# Interface replacements in a nanobody against a Pseudoalteromonas metallohydrolase

The target was a D-Ala-D-Ala carboxypeptidase family metallohydrolase from Pseudoalteromonas, and the binder was a 115-residue nanobody (VHH).

Target sequence: MTEPSTKDFKAVELRCKCAECDRQVPNECDPYALRMLQTLRTRVGVPLVLNSAYRCANHPDEAKKEKPGTHHKGVAFDIRVPYGRLRMRIIEEALKLGAKGFGFGKTFLHIDFRMQNEATSWDYN

Starting design: QLQLVESGGGLVQAGGSMRLSCAASRNISTDIMGWHRQAPGKQRELVAKIFDEFTRYADSVKGRFTISRDNTKNTVYLQMNSLKVEDTAVYYCAAYVMSPIRTYWGQGTQVTVSS

A model of the two together, with the target as the first chain:
């Protein structure tokens, strides 16, 4: 019954988008991380569109990894937001909430709530 | 201003259990709270976090440690079971306050696990 969801992030949008799951398999987002995402949404004050959240073990980007990635652990969210002030606002609020991984794409921002003290970043280009 | 005071540390044999307490000087029910530890010669690492009823743990302690809170006592706990020598460290309570943004730390309590 208790598929993870929040007020502003419904269960289906958190589901794995790989060809096998096709958003039809319940998501396994970490409840703590999902609470942080909802709090981030509330503090930013505008809708956040997710390109990706939970990824199953068969997801192409996950299947090639030797160890579970942050999306498979259910603690990562790819937010559709290009360069600009809104992206910076999301980063600021995510840091305050304890996000520690930040991946920079041209059209999206990866954030994750990995368990480590120091934040880290990378780009996809 | 927020003060955090840890207690409950000490010497314990491997395989044993211990409960740490963190008393806060004010209500902490709406704060993100956590436990960190620092072993000799190592960087401080995050062990567990709690916000509302939601918890997260470092992989190295998952299944053995439990973070909880008692809001009526303004206290956060870390129940540590199946202790290992590598759990030996100074354990610090932390509060991640968001308005204004500030992290508050306790003074630390030593946990020593002997083989």
């Amino acid at each position: 019954m208790t598929e993870p969801s929040t007020k502003d992030f419904k269960a289906v949008e958190l589901r794995c988008k790989c060809a096998e799951c096709d958003r039809q398999v319940p998501n396994e987002c970490d409840p703590y991380a999902l609470r942080m995402l909802q709090t981030l949404r509330t503090r930013v004050g505008v809708p956040l569109v997710l390109n990706s959240a939970y990824r199953c073990a068969n997801h192409p980007d996950e299947a090639k990894k030797e160890k579970p990635g942050t999306h498979h652990k259910g603690v990562a969210f790819d937010i559709r937001v290009p360069y600009g002030r809104l992206r910076m606002r999301i980063i600021e609020e995510a840091l305050k909430l304890g996000a520690k991984g930040f991946g920079f794409g041209k059209t999206f921002l990866h954030i994750d709530f990995r368990m480590q003290n120091e934040a880290t970043s990378w780009d996809y280009n | 201003q927020l003060q955090l005071v840890e207690s409950g540390g000490g010497l314990v044999q491997a395989g044993g259990s211990m409960r740490l307490s963190c008393a806060a000087s004010r209500n902490i029910s709406t704060d993100i709270m956590g436990w960190h530890r620092q072993a000799p010669g190592k960087q401080r690492e995050l062990v567990a976090k709690i916000f509302d009823e939601f918890t997260r743990y470092a992989d190295s302690v998952k299944g053995r440690f439990t973070i909880s809170r008692d809001n009526t006592k303004n206290t956060v706990y870390l129940q540590m079971n199946s202790l290992k020598v590598e759990d030996t460290a100074v354990y610090y309570c932390a509060a991640y306050v968001m308005s204004p943004i500030r992290t508050y730390w306790g003074q630390g309590t030593q946990v020593t696990v002997s083989s």

All structures and binding outcomes described here came from computation, and none was measured. Residues are numbered sequentially along each chain, not by an antibody scheme.

The starting design sat with CDR2 against a target helix. Binder Lys49 lay against target Tyr32, binder Phe51 against target Arg35 and Met36, and binder Phe54 across target Pro31, Tyr32 and Arg35. Binder Arg56 formed a salt bridge with target Asp30 and touched target Tyr32 and Met115. In CDR3, Met98 and Ile101 met target Leu97 and Lys96, respectively.

The nanobody framework also took part. Its His36 and the backbone of its Arg44 hydrogen-bonded to target Asn117, its Leu46 rested on target Met115, and its Asp59 formed a salt bridge with target Lys73.

Each replacement was made in the binder and compared with the baseline, the best design up to that point.

## 1. K49F

With K49F in CDR2, predicted binding was far weaker. Lysine had lain against target Tyr32, but the phenylalanine design could not be placed reliably on the target. A rigid ring may fit poorly where a flexible, charged chain had been.

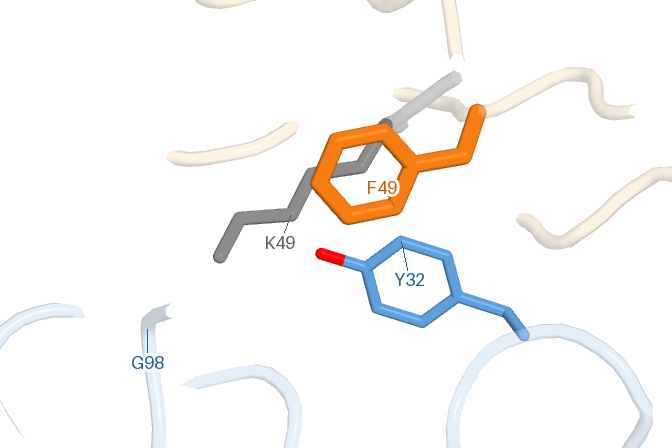
K49F beside target Tyr32 and Gly98, with the old side chain gray, the new one orange and target residues blue. Each close-up shows one of several predicted models, with close polar atoms joined by dashes; the text goes by what most predictions agree on, which may be fewer bonds.

## 2. F51W

F51W in CDR2 made the modelled interface deteriorate sharply. Phenylalanine had contacted target Arg35 and Met36, whereas tryptophan gave no dependable binding arrangement. Both are aromatic, so the larger ring's size or shape was the likely difficulty.

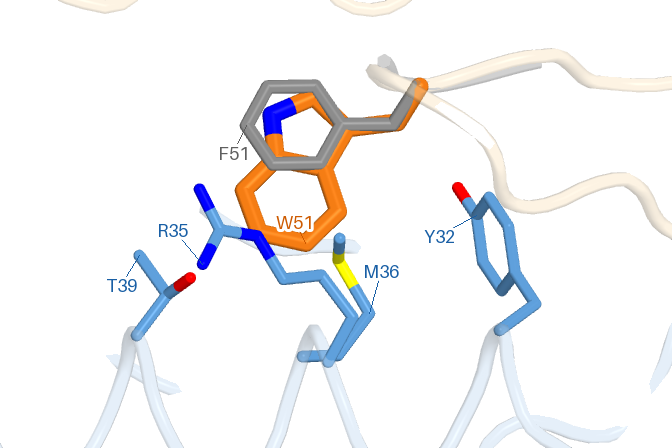
F51W overlaid on the baseline pose, with target Tyr32, Arg35, Met36 and Thr39.

## 3. F54Y

Predicted affinity was about the same after F54Y in CDR2. Tyrosine covered target Pro31, Tyr32 and Arg35 as phenylalanine had, so the added hydroxyl appeared to be tolerated without contributing. The starting design remained the baseline.

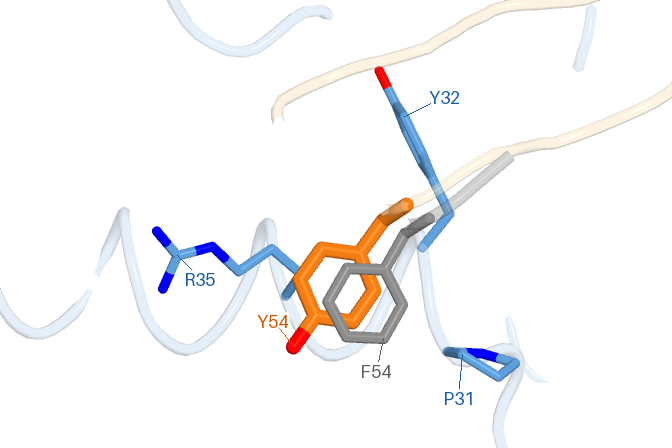
F54Y with target Pro31, Tyr32 and Arg35.

## 4. T55G

T55G in CDR2 gave stronger predicted binding and was carried forward. Threonine and glycine both only grazed target Tyr32, so direct contacts did not explain the gain. Glycine allows a wider range of backbone angles, which may have helped the loop settle.

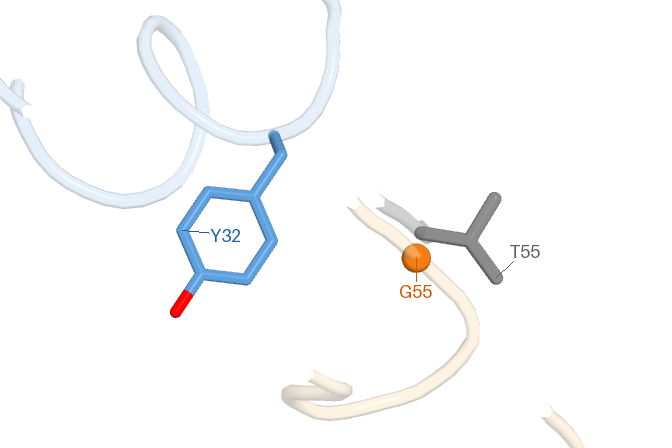
T55G near target Tyr32.

## 5. F54Y

Repeated on the Gly55 baseline, F54Y left predicted binding essentially unchanged and was not kept. Either ring rested on target Pro31, Tyr32 and Arg35. Elsewhere, binder Met98 lost a contact it had made with target Arg43 in this baseline, at no evident cost.

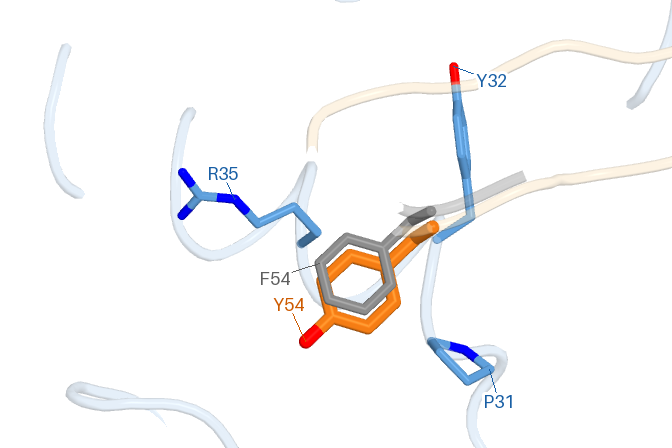
F54Y beside target Pro31, Tyr32 and Arg35.

## 6. M98D

Predicted affinity was far higher with M98D in CDR3, and this design became the baseline. Methionine had leaned against target Arg43 and Lys96, both positively charged. Aspartate kept the lysine contact and formed a salt bridge with the arginine, while binder Lys49 gained contact with target Met115. This basic patch probably preferred a compact polar partner to a hydrophobic chain.

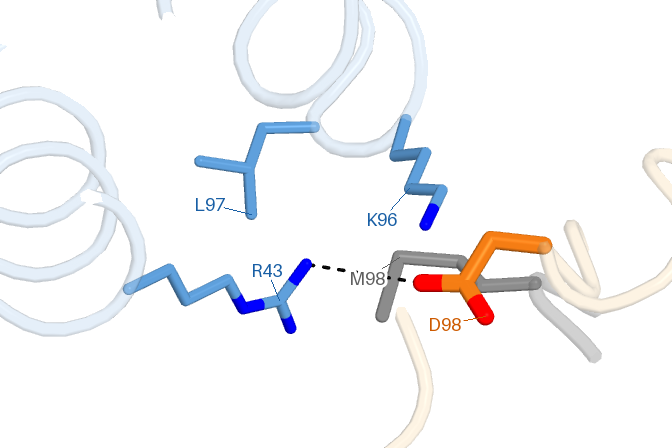
M98D with target Arg43, Lys96 and Leu97.

## 7. K49I

The modelled interface deteriorated severely with K49I. Binder Lys49 had reached target Tyr32 and Met115, but with isoleucine no trustworthy pose emerged. Together with K49F, this suggested that hydrophobic bulk could not stand in for lysine's reach, flexibility or charge.

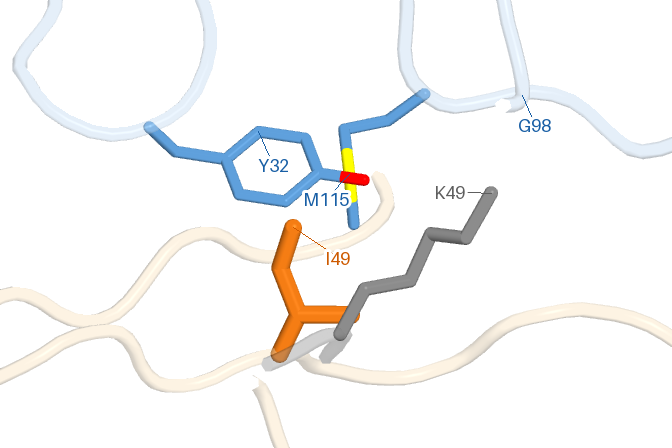
K49I with target Tyr32, Gly98 and Met115.

## 8. F51Q

F51Q made predicted binding much weaker. The baseline ring had nestled against target Tyr32, Arg35 and Met36, while the glutamine design's position on the target was uncertain. A polar amide presumably could not replace that flat, hydrophobic surface.

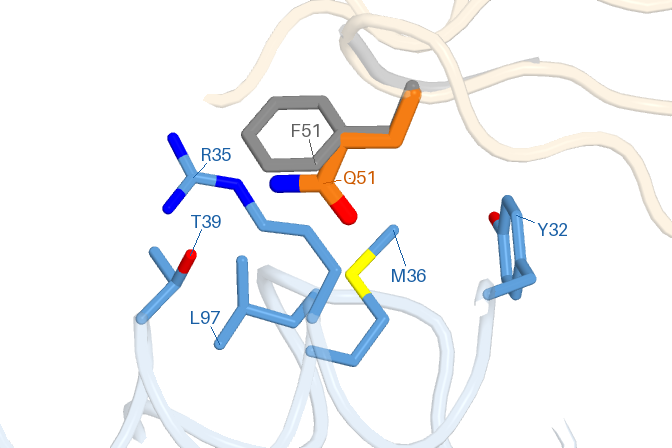
F51Q overlaid on the baseline pose, with target Tyr32, Arg35, Met36, Thr39 and Leu97.

## 9. F54Y

With binder Asp98 now present, F54Y again made no appreciable difference to predicted affinity. Contacts with target Pro31, Tyr32 and Arg35 persisted, suggesting that the shared ring did the work. The baseline kept phenylalanine.

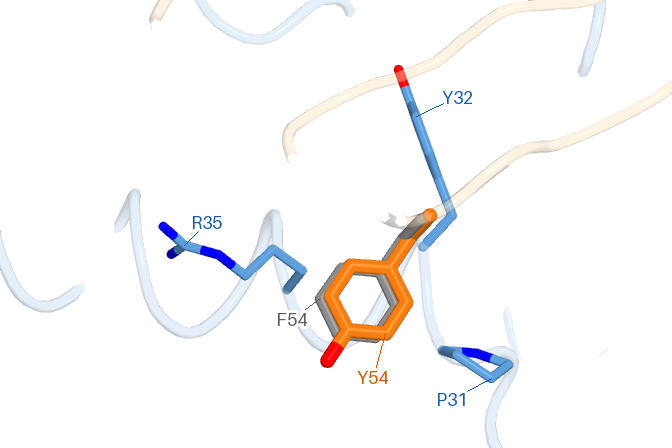
F54Y alongside target Pro31, Tyr32 and Arg35.

## 10. D98Y

Predicted affinity was lower after D98Y in CDR3. Tyrosine still touched target Lys96, but the salt bridge to target Arg43 disappeared and nothing replaced it. Leaving that arginine without its partner probably accounted for the decline.

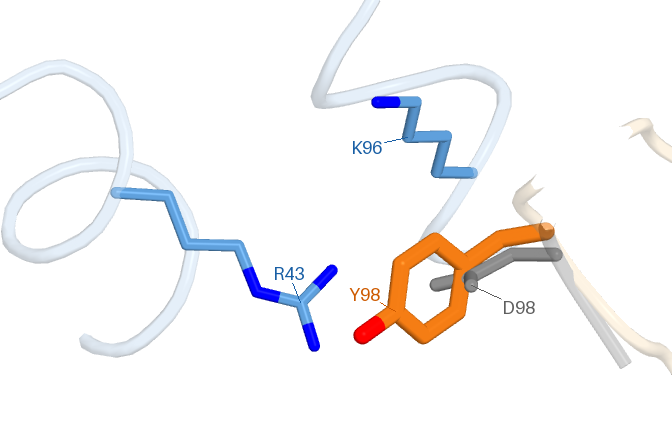
D98Y with target Arg43 and Lys96.

## 11. D98E

D98E left the modelled interface about as favorable as before. Glutamate preserved both the salt bridge with target Arg43 and the contact with target Lys96, whose flexible side chains could presumably accommodate its extra length. Aspartate stayed in the baseline.

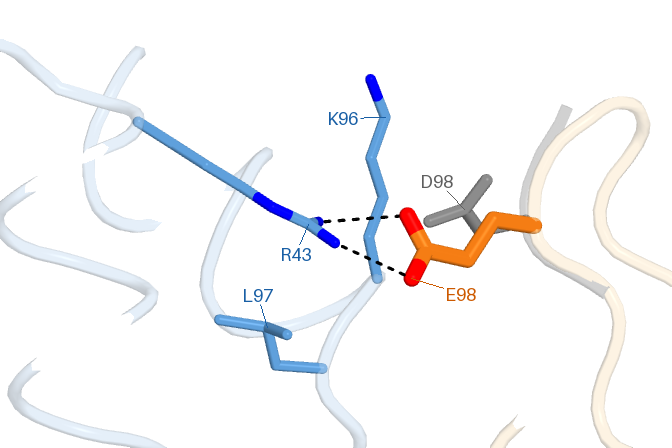
D98E with target Arg43, Lys96 and Leu97.

## 12. D52E

The modelled interface improved with D52E in CDR2, which joined the baseline. Both acids formed a salt bridge with target Arg35, and the bridge from binder Asp59 to target Lys73 was lost in this design. The contacts alone therefore did not explain the gain, though the longer glutamate may have met the arginine at a better angle.

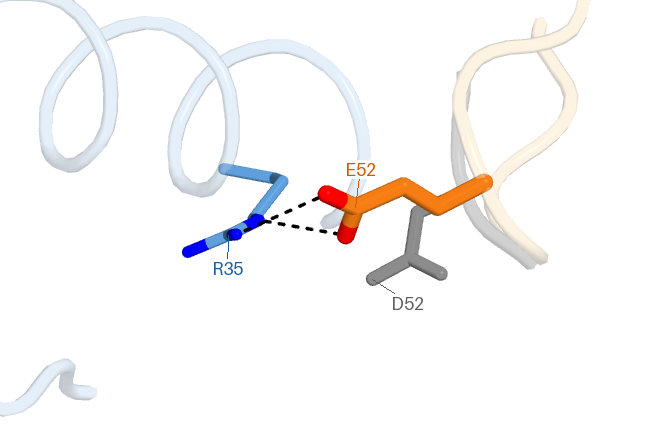
D52E beside target Arg35.

## 13. Y57V

Y57V in CDR2 produced stronger predicted binding and was retained. Neither residue did more than brush target Met115, but contacts shifted elsewhere. Binder His36 regained its hydrogen bond to target Asn117, and binder Leu46 and Arg56 picked up packing against target Gln116 and Asp30, respectively.

Meanwhile, binder Phe51 lost contact with target Tyr32, and binder Arg56 lost a hydrogen bond to the backbone of target Phe113. The smaller valine may have acted indirectly, by changing how the nanobody sat.

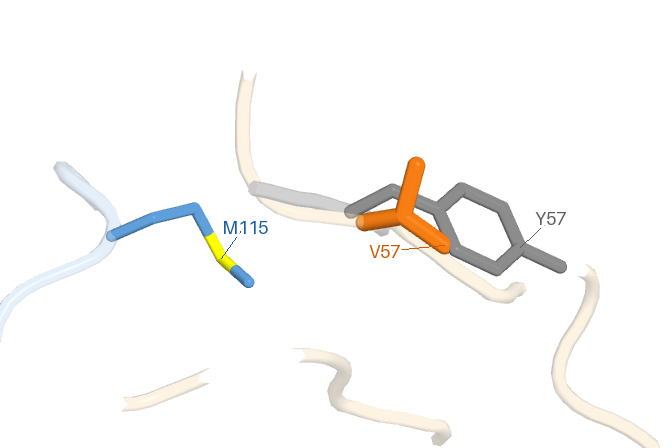
Y57V near target Met115.

## 14. E52F

With E52F, predicted affinity was far lower. Phenylalanine lay against target Arg35 but could not reproduce glutamate's salt bridge, and renewed contact between binder Phe51 and target Tyr32 did not compensate. Charge pairing appeared to matter more here than covering the arginine.

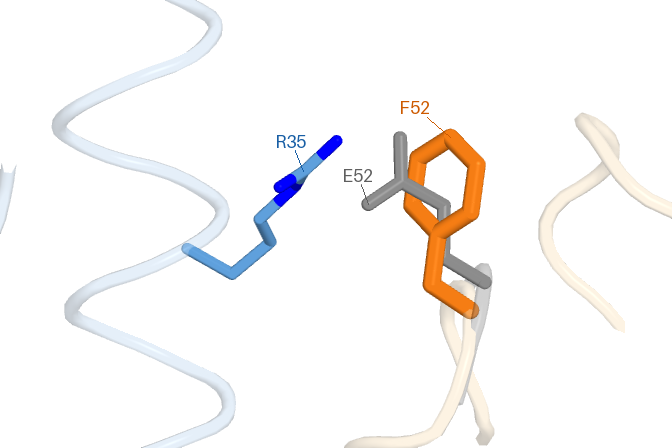
E52F beside target Arg35.

## 15. R56A

Predicted binding held roughly steady after R56A in CDR2, so the baseline was unchanged. Arginine had formed a salt bridge with target Asp30 and touched target Tyr32, Val75 and Met115, while alanine reached only the tyrosine. The contacts did not explain this tolerance. Perhaps the cost of desolvating and ordering arginine had offset its interactions.

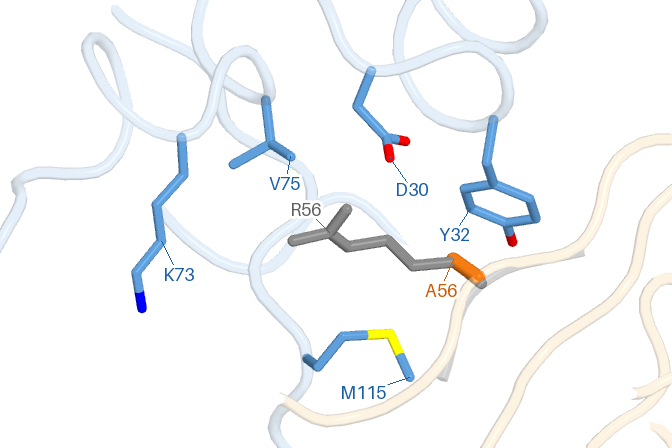
R56A with target Asp30, Tyr32, Lys73, Val75 and Met115.

## 16. T30K

T30K in CDR1 had little effect on predicted affinity and was not adopted. Neither side chain made lasting contact with the target, consistent with a position outside the interface. Binder Phe51 regained contact with target Tyr32 without apparent benefit.

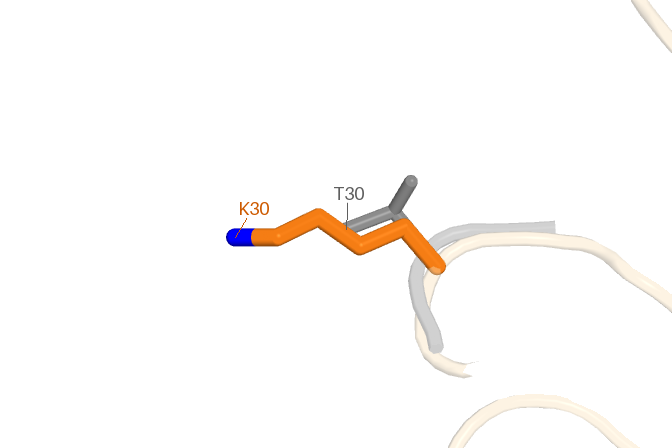
T30K, with no target residue close enough to be drawn.

## 17. D98Q

After D98Q, predicted binding was comparable to that of the baseline, which kept aspartate. Glutamine exchanged the salt bridge to target Arg43 for a hydrogen bond and still touched target Lys96. A polar interaction with the arginine thus seemed sufficient, even without a negative charge.

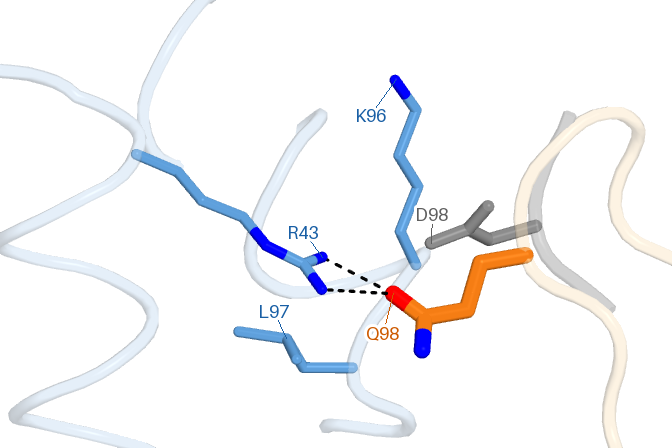
D98Q with target Arg43, Lys96 and Leu97.

## 18. G55K

G55K led to weaker predicted binding. Lysine, like glycine, scarcely reached target Tyr32, yet binder Ile32, Leu46 and Phe51 lost their respective contacts with target Met36, Gln116 and Thr39. Since glycine had also outperformed threonine, a side chain here may have disturbed the loop's seating.

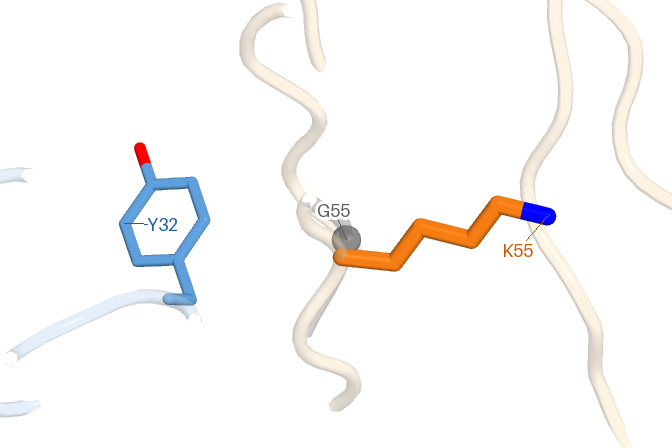
G55K near target Tyr32.

## 19. F54N

The modelled interface deteriorated with F54N. Asparagine kept contact with target Pro31 and Tyr32 but no longer reached target Arg35, and binder Phe51 lost contact with target Thr39. The small amide apparently could not span the helix surface as phenylalanine or tyrosine did.

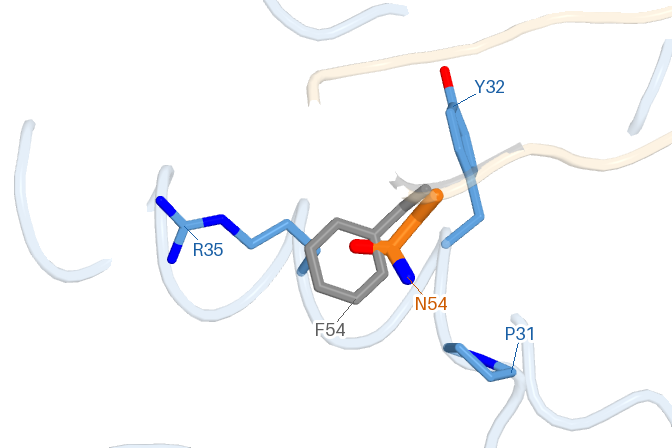
F54N with target Pro31, Tyr32 and Arg35.

## The final design

The best design of the series was design 13, carrying D52E+T55G+Y57V+M98D. Its predicted binding was far stronger than that of the starting design. Its interface was modelled with confidence, and the final model included the salt bridge between binder Asp59 and target Lys73.

Final sequence: QLQLVESGGGLVQAGGSMRLSCAASRNISTDIMGWHRQAPGKQRELVAKIFEEFGRVADSVKGRFTISRDNTKNTVYLQMNSLKVEDTAVYYCAAYVDSPIRTYWGQGTQVTVSS

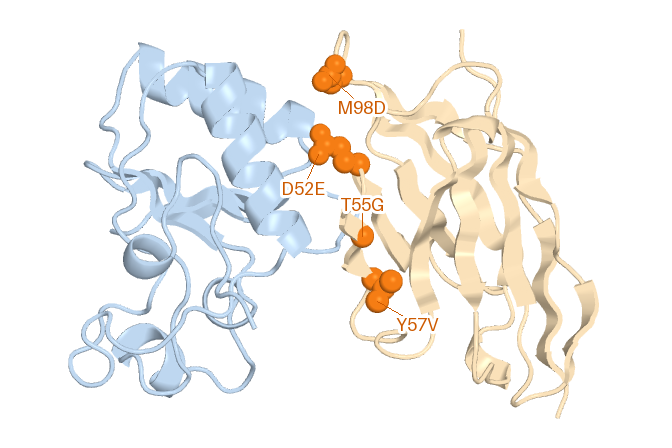
The whole final complex, with the target pale blue, the binder pale orange and side chains that differ from the start as orange spheres.

## What this target wants from a binder

The predictions favored closely fitted CDR2 packing on the target helix bearing Tyr32, Arg35 and Met36. On the binder, this meant lysine at 49, phenylalanine at 51, and phenylalanine or tyrosine at 54. They also favored polar partners for the target's arginines: an acid at binder position 52, preferably glutamate, for target Arg35, and aspartate, glutamate or glutamine at binder position 98 for target Arg43.

Binder Gly55 and Val57 were preferred despite minimal contact, probably for indirect reasons, whereas binder Arg56 tolerated alanine despite its broad contacts. Framework contacts with the target loop from Met115 to Asn117 were present at both start and finish, but their importance was not tested.

The binder replacements most clearly to avoid were phenylalanine or isoleucine at 49, tryptophan or glutamine at 51, and phenylalanine at 52. The predictions also disfavored asparagine at 54, threonine or lysine at 55, and methionine or tyrosine at 98.